Engineer: The target is a phage head-tail adaptor protein from Moraxellaceae, possibly one domain of it: MARLSRNQLKTPIEILRSIATTNDYGEPVDGEPSVVSTVFCEWLPISANAAITGKVQGVNITAKLYVDIETDIQSTDKIRLIETNQTYTVASVMPVPADKKIMVLCEQK

The starting nanobody, numbered sequentially along its chain, is: QVQLVESGGGVVQAGGSLRLSCAASGSGVEIIMMAWYRQAPGNVRRLVAAIFVPGGKINYEDSVRGRFTISRDNAENTVSLQMNSLKPEDTAIYYCNVASRNIRTGERSISWGQGTQVTVSS

Co-folded model of the target and the binder:
């Protein structure tokens, strides 16, 4: 597979990350999610077969995307599609160094 | 590369108005999205409003909907944020954010402004 071309990265997204903080009672809680970065991604449709397989295994994958290999993204992050203002939870982060990209699978919020 | 020049910040009393402006310059670039973010003291940077050049779609953060208006001047590649009915909680550093494409190479990039302070006094 050829490396990810710049023309395929057409979709602006936010990568969101929560950092643990302390509430008024001294208890650790997740802080308000912050924007780690705004980047371009390649947003890909999920095939009907992938959706069916995920449903059988108890996983509800609703989005697939690619970002550049140097993108700071973690499996605990969320993705916001800026155009629709919809937020997705990252389910899988799979670097593909040979193609200089990271494949990200997301669940519906 | 796209260079951003922000202006229009300042101090205003609650209930007042300000207009922020951000001019994007760079030869041979196509603007894809222009946006405003803000970061209040002790808080994280958050999207305030975004405008997509193809199609003209606009999205606002819920807390500013109906009070703030994002607009774009195609001729000058300038995005503006008209901020009306300002409240003390709107106090923040406001950042211009631009997603662009080089027309010749197709290379896409994200650029950030240096930020402009908005202070709303009660």
């Amino acid at each position: 597979m050829a490396r990810l071309s710049r023309n395929q990265l057409k979709t602006p997204i936010e990568i969101l990350r929560s950092i643990a903080t302390t509430n008024d009672y001294g208890e650790p809680v997740d802080g308000e999610p912050s924007v780690v970065s705004t980047v371009f991604c390649e947003w890909l449709p999920i095939s009907a077969n992938a959706a069916i397989t995920g449903k059988v295994q108890g996983v509800n994958i609703t989005a697939k995307l690619y970002v550049d290999i140097e993108t700071d993204i973690q499996s605990t992050d969320k993705i916001r599609l800026i155009e629709t203002n919809q937020t997705y939870t990252v389910a899988s982060v799979m670097p593909v160094p040979a193609d200089k990209k990271i494949m990200v699978l997301c669940e519906q919020k | 590369q796209v260079q951003l020049v922000e202006s229009g910040g300042g101090v205003v009393q609650a209930g007042g108005s300000l207009r922020l402006s951000c001019a994007a310059s760079g030869s041979g670039v196509e603007i894809i999205m222009m946006a405003w973010y803000r970061q209040a003291p002790g808080n994280v940077r958050r999207l305030v409003a975004a405008i997509f050049v193809p199609g003209g779609k606009i999205n606002y953060e819920d807390s500013v909907r109906g009070r703030f208006t994002i607009s774009r001047d195609n001729a000058e590649n300038t995005v503006s944020l008209q901020m009306n009915s300002l409240k003390p909680e709107d106090t923040a550093i406001y950042y211009c954010n631009v997603a662009s494409r080089n027309i010749r190479t197709g290379e896409r990039s994200i650029s950030w402004g240096q930020g402009t302070q908005v202070t709303v006094s009660s």

Analyst: All structures and changes in binding here are computed from modelled interfaces rather than measured.

Engineer: What does Val53Pro do in the binder's CDR2?

Analyst: The predicted effect is positive, and this variant becomes the template. Neither valine nor proline stays in contact with the target. Elsewhere, binder Ile32 gains contact with target Pro12, while binder Arg108 loses its hydrogen bond to the backbone of target Arg6. Proline restricts the backbone and may favor a useful loop shape, but the contacts alone don't explain the gain.

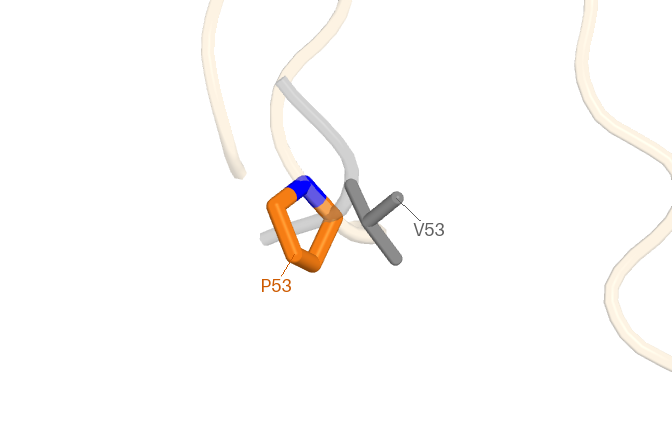
Val53Pro, with the old side chain gray and the new one orange; target residues, blue in the close-ups, are too distant to appear here. The close-ups each come from a single predicted structure, whose polar contacts are dashed; the description keeps to bonds found in a majority of the models.

Engineer: And Asn59Thr, also in CDR2?

Analyst: Its predicted effect is neutral, so the template keeps asparagine. Asn59 hydrogen-bonds to the backbone of target Ile82 and Glu83, in a loop. Threonine preserves that bonding and adds contact with target Asn85. Either small polar side chain seems able to do the job.

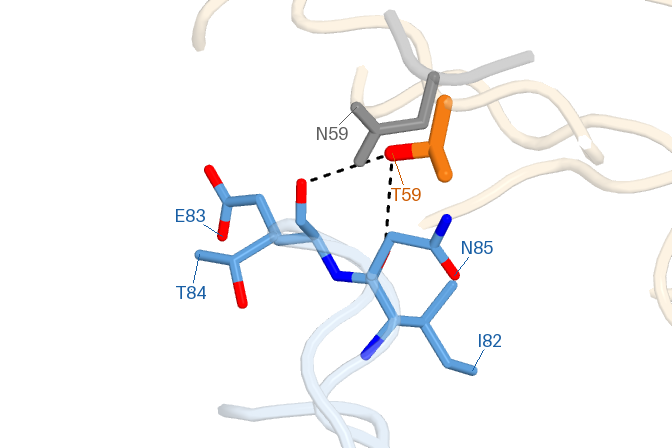
Asn59Thr beside target Ile82, Glu83, Thr84 and Asn85.

Engineer: What about Asn59Leu at the same position?

Analyst: Here the predicted effect is negative. Leucine rests against target Ile82 and Glu83, but its side chain cannot hydrogen-bond to them. Binder Lys57 picks up a bond to the Glu83 backbone, apparently without making up the loss. Together with threonine, this suggests that position 59 needs a polar group to meet the loop's backbone.

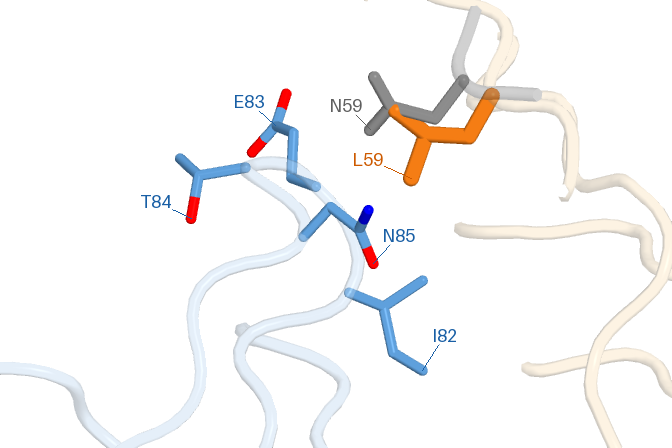
Asn59Leu with target Ile82, Glu83, Thr84 and Asn85.

Engineer: How does Met33Val in CDR1 fare?

Analyst: The predicted effect is strongly negative. Met33 lies against target Pro12 and Ile82, a nonpolar patch formed where a strand and a loop come together. With valine, the model cannot place the binder reliably, so there are no new contacts to compare. A short, branched side chain may be unable to fill the space as methionine does.

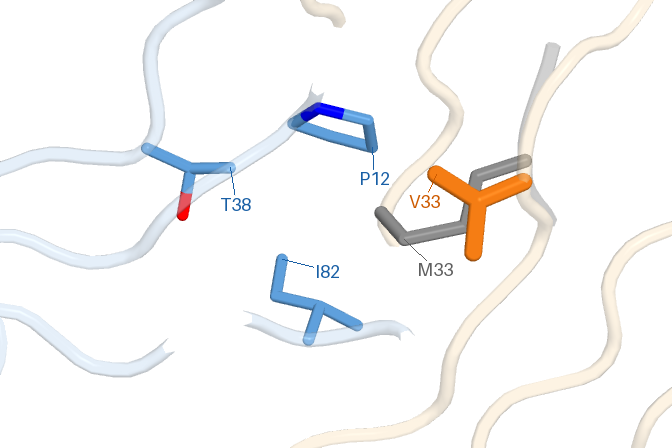
Met33Val near target Pro12, Thr38 and Ile82.

Engineer: Next door in CDR1, what happens with Ile32Leu?

Analyst: That mutation has a negative predicted effect. Ile32 touches both Pro12 and Phe40 of the target, whereas leucine retains only Phe40. The two side chains are equally large and similarly hydrophobic, so shape is the likely cause: moving the branch away from the backbone seems to cost the contact with Pro12.

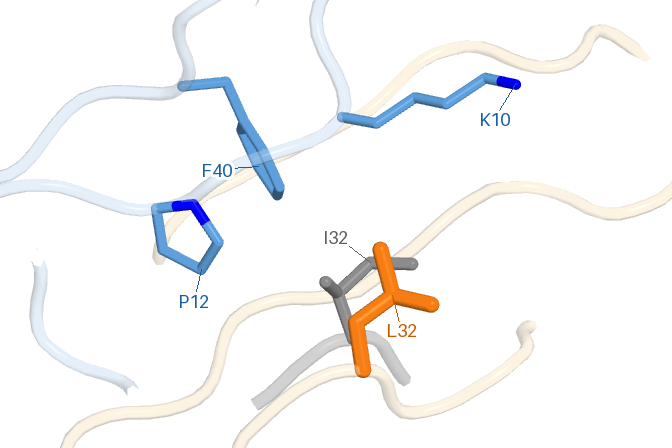
Ile32Leu with target Lys10, Pro12 and Phe40.

Engineer: What does Asn97Pro do in CDR3?

Analyst: It comes out negative in the prediction. Asn97 only grazes target Thr38, and proline has no lasting contact, although binder Ile110 gains one with target Val39. Such small changes hardly explain the result. Proline removes a backbone hydrogen-bond donor and might disturb the base of CDR3.

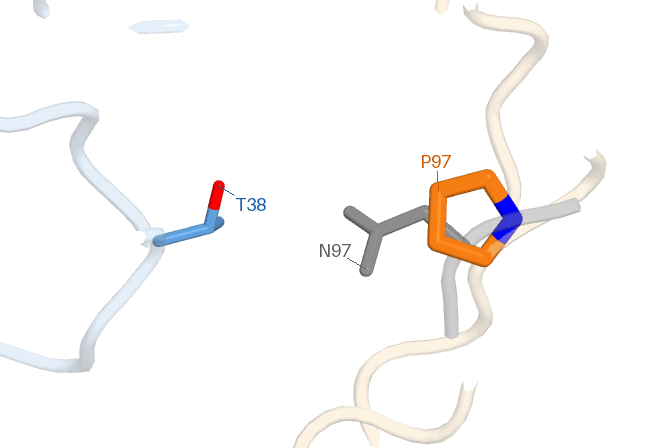
Asn97Pro near target Thr38.

Engineer: Back in CDR1, what about Met33Leu?

Analyst: The predicted effect is large and negative. The template's methionine contacts target Pro12 and Ile82, but the leucine variant yields no trustworthy binding arrangement. Leucine is close to methionine in volume, so being hydrophobic and about the right size is evidently insufficient. Since valine also fares badly, I infer that this spot favors a long, flexible, unbranched side chain.

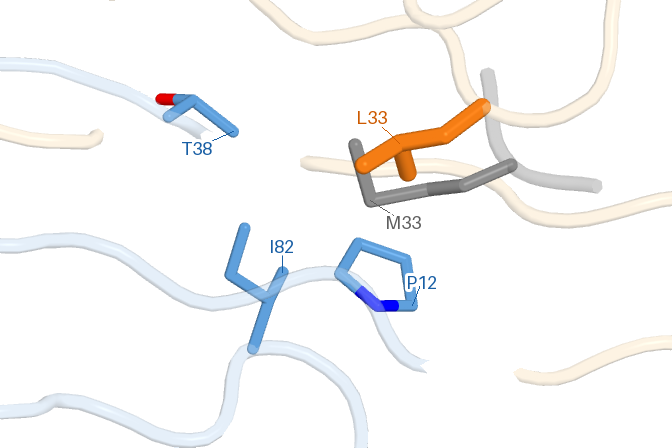
Met33Leu near target Pro12, Thr38 and Ile82.

Engineer: How does Phe52Met in CDR2 compare with the template?

Analyst: Its predicted effect is strongly negative. Phe52 lies against target Pro12, Ile82 and Glu83, sharing the patch that binder Met33 covers. With methionine at 52, the position of the binder on the target becomes uncertain. A flat, rigid ring probably supplies a contact surface that a flexible chain cannot reproduce.

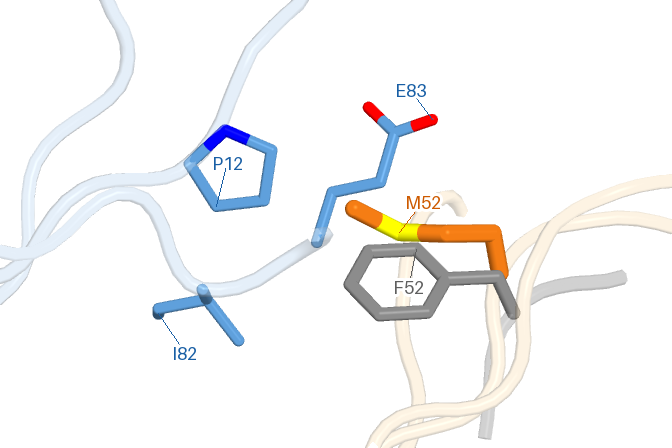
Phe52Met with target Pro12, Ile82 and Glu83.

Engineer: And Ile110Leu in CDR3?

Analyst: The model predicts a negative effect. Ile110 sits against Thr38 and Phe40 on a target strand. Leucine keeps these and also reaches target Val39, so lost contacts don't account for the outcome. One possibility is that isoleucine's branch next to the backbone, known as beta-branching, better suits the local conformation of CDR3.

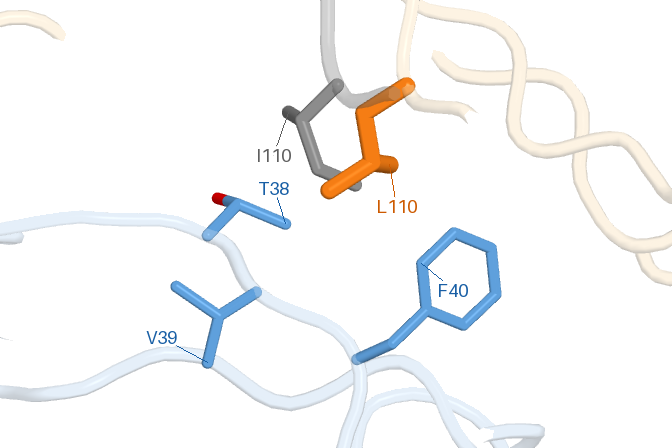
Ile110Leu along target Thr38, Val39 and Phe40.

Engineer: What comes of Ile32Val in CDR1?

Analyst: The predicted effect is neutral, and Ile32 stays in the template. Valine maintains contact with target Pro12 and Phe40, although binder Arg108 loses contact with target Leu9. Valine shares isoleucine's beta branch and leucine lacks it, which suggests that branching matters more here than an extra carbon.

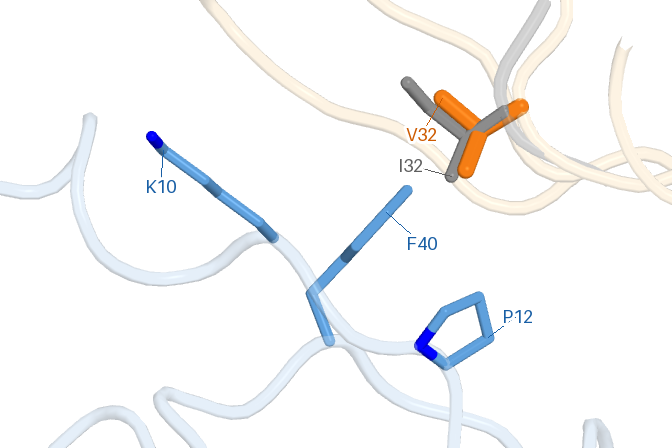
Ile32Val with target Lys10, Pro12 and Phe40.

Engineer: What does Gly55Ser do in CDR2?

Analyst: It has a positive predicted effect and joins Pro53 in the template. Glycine has no side chain and makes no persistent contact, while serine hydrogen-bonds to target Glu83. A small hydroxyl-bearing residue is a natural partner for an acidic one, and the added bond plausibly accounts for the improvement.

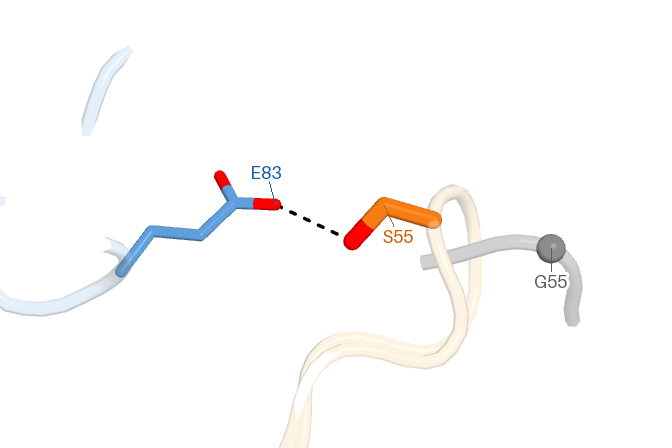
Gly55Ser beside target Glu83.

Engineer: How about Arg108Pro in CDR3?

Analyst: The predicted effect is positive, so Pro108 is carried forward. Arginine hydrogen-bonds to the backbone of target Leu9 and touches target Leu9, Lys10 and Phe40. Proline gives up that bond and the Lys10 contact, settling against target Arg6, Leu9 and Phe40. Elsewhere, binder Tyr37 gains contact with target Val35 and a hydrogen bond to target Thr38, and binder Arg101 bonds to the backbone of target Asn7. Proline may stiffen the loop while removing a positive charge from a basic region.

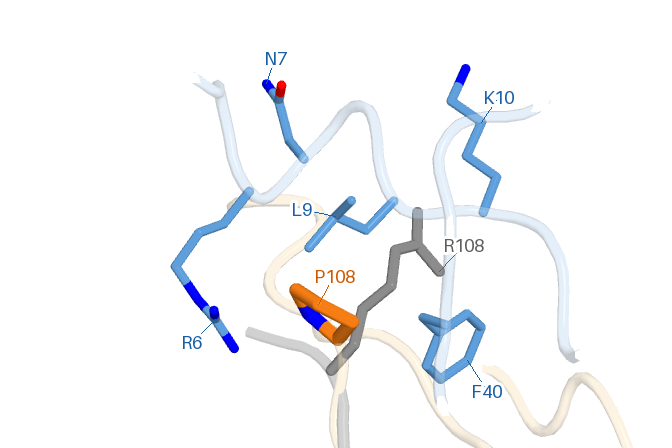
Arg108Pro among target Arg6, Asn7, Leu9, Lys10 and Phe40.

Engineer: What happens with Ile110Phe in CDR3?

Analyst: For this variant the predicted effect is negative. In the current template, Ile110 touches target Val39 and Phe40. Phenylalanine extends to target Pro12 and Thr38 as well, but binder Met33 loses Pro12, and binder Tyr37 loses both its Val35 contact and its Thr38 hydrogen bond. The ring seems to crowd its neighbors, and like leucine it lacks a beta branch.

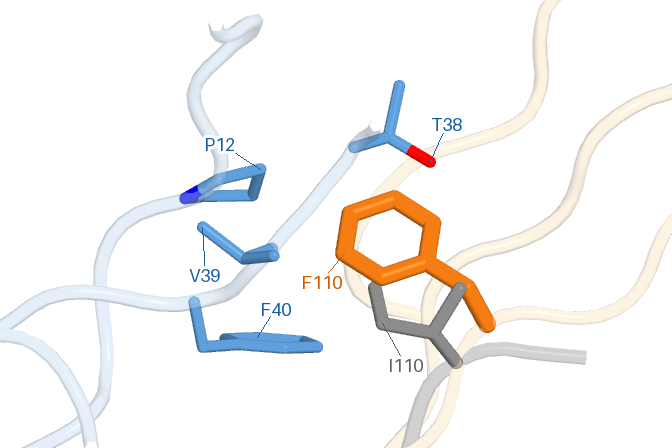
Ile110Phe with target Pro12, Thr38, Val39 and Phe40.

Engineer: And Ser55Asp in CDR2?

Analyst: A negative effect is predicted, and serine stays. Its hydrogen bond to target Glu83 is replaced by a close approach of two negatively charged side chains. Repulsion and the lost bond probably both contribute. Across glycine, serine and aspartate, the best partner for Glu83 is the uncharged hydrogen-bond donor.

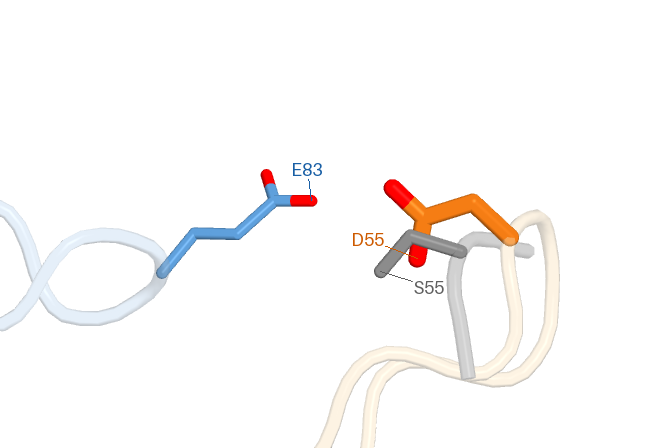
Ser55Asp beside target Glu83.

Engineer: What does Arg101Trp do in CDR3?

Analyst: Its predicted effect is negative. Arg101 hydrogen-bonds to the backbone of target Asn7 and touches target Lys10 and Phe40, though it brings a positive charge close to that lysine. Tryptophan removes the like-charge pairing but retains only the Lys10 contact. Binder Glu107 also loses its contact and salt bridge with target Arg6, and binder Tyr37 loses target Val35. Those losses appear to outweigh any relief from repulsion.

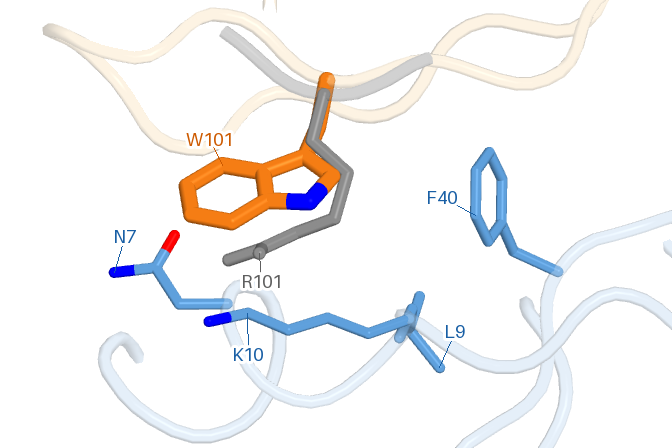
Arg101Trp with target Asn7, Leu9, Lys10 and Phe40.

Engineer: How does Ile110Thr fare in CDR3?

Analyst: The predicted effect is neutral, leaving isoleucine in the template. Threonine keeps target Phe40, trades target Val39 for Thr38, and hydrogen-bonds to the Thr38 backbone. Binder Tyr37 still touches Thr38 but no longer bonds to it, and binder Arg101 moves off target Lys10. In the framework, Val44 gains contact with target Pro33, and the Arg45 backbone bonds to target Ser34. These exchanges seem to balance. Threonine is beta-branched, unlike leucine and phenylalanine, which supports shape as the deciding feature at 110.

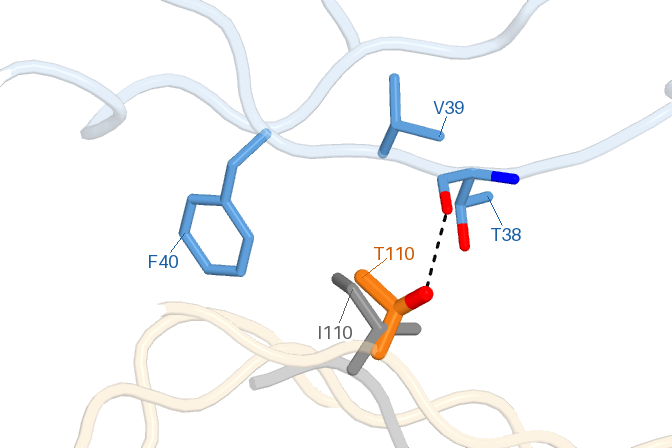
Ile110Thr along target Thr38, Val39 and Phe40.

Engineer: What about Phe52Arg in CDR2?

Analyst: The predicted effect is strongly negative. Phenylalanine covers target Pro12, Ile82 and Glu83, whereas the arginine variant has no dependable modelled placement. Arginine could in principle pair with Glu83, but it would also put a charge against a nonpolar patch. Given the similar result with uncharged methionine, losing the aromatic ring is the likelier common cause.

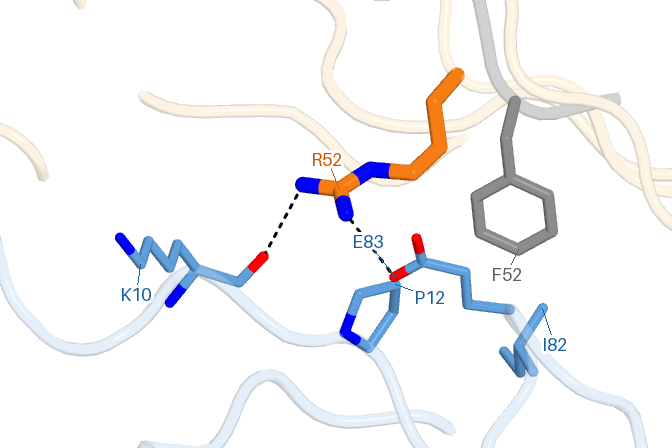
Phe52Arg with target Lys10, Pro12, Ile82 and Glu83.

Engineer: Which design is best overall?

Analyst: The template carrying Val53Pro, Gly55Ser and Arg108Pro. Relative to the start, the predicted effect is strongly positive, and the interface is modelled with confidence. Its sequence is: QVQLVESGGGVVQAGGSLRLSCAASGSGVEIIMMAWYRQAPGNVRRLVAAIFPPSGKINYEDSVRGRFTISRDNAENTVSLQMNSLKPEDTAIYYCNVASRNIRTGEPSISWGQGTQVTVSS

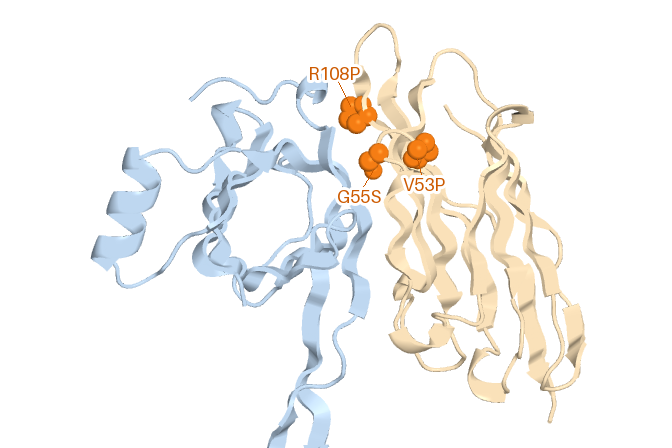
The final complex, with the target pale blue, the binder pale orange and the side chains that differ from the start shown as orange spheres.

Engineer: So what does this target want from a binder?

Analyst: The predictions favor a closely fitted nonpolar center. Target Pro12 and Ile82 are covered by the binder's unbranched Met33 and aromatic Phe52, the positions most sensitive to the mutations tried. Around target Phe40, beta-branched side chains are preferred: isoleucine or valine at binder position 32, and isoleucine or threonine at 110.

At the edges, they favor a small polar residue at 59 for the backbone of target Ile82 and Glu83, serine at 55 for Glu83, and arginine at 101 for the Asn7 backbone. Binder Glu107 and Arg46 form salt bridges with target Arg6 and Glu32, and binder Tyr37 bonds to target Glu14 and Thr38, though none of those binder positions is tested by mutation. Proline suits 53 and 108, perhaps by steadying the loops, but not 97.

The predictions argue against branched replacements for Met33, losing the ring at 52, leucine at 32, 59 or 110, bulky aromatics at 101 or 110, and an acidic residue facing target Glu83.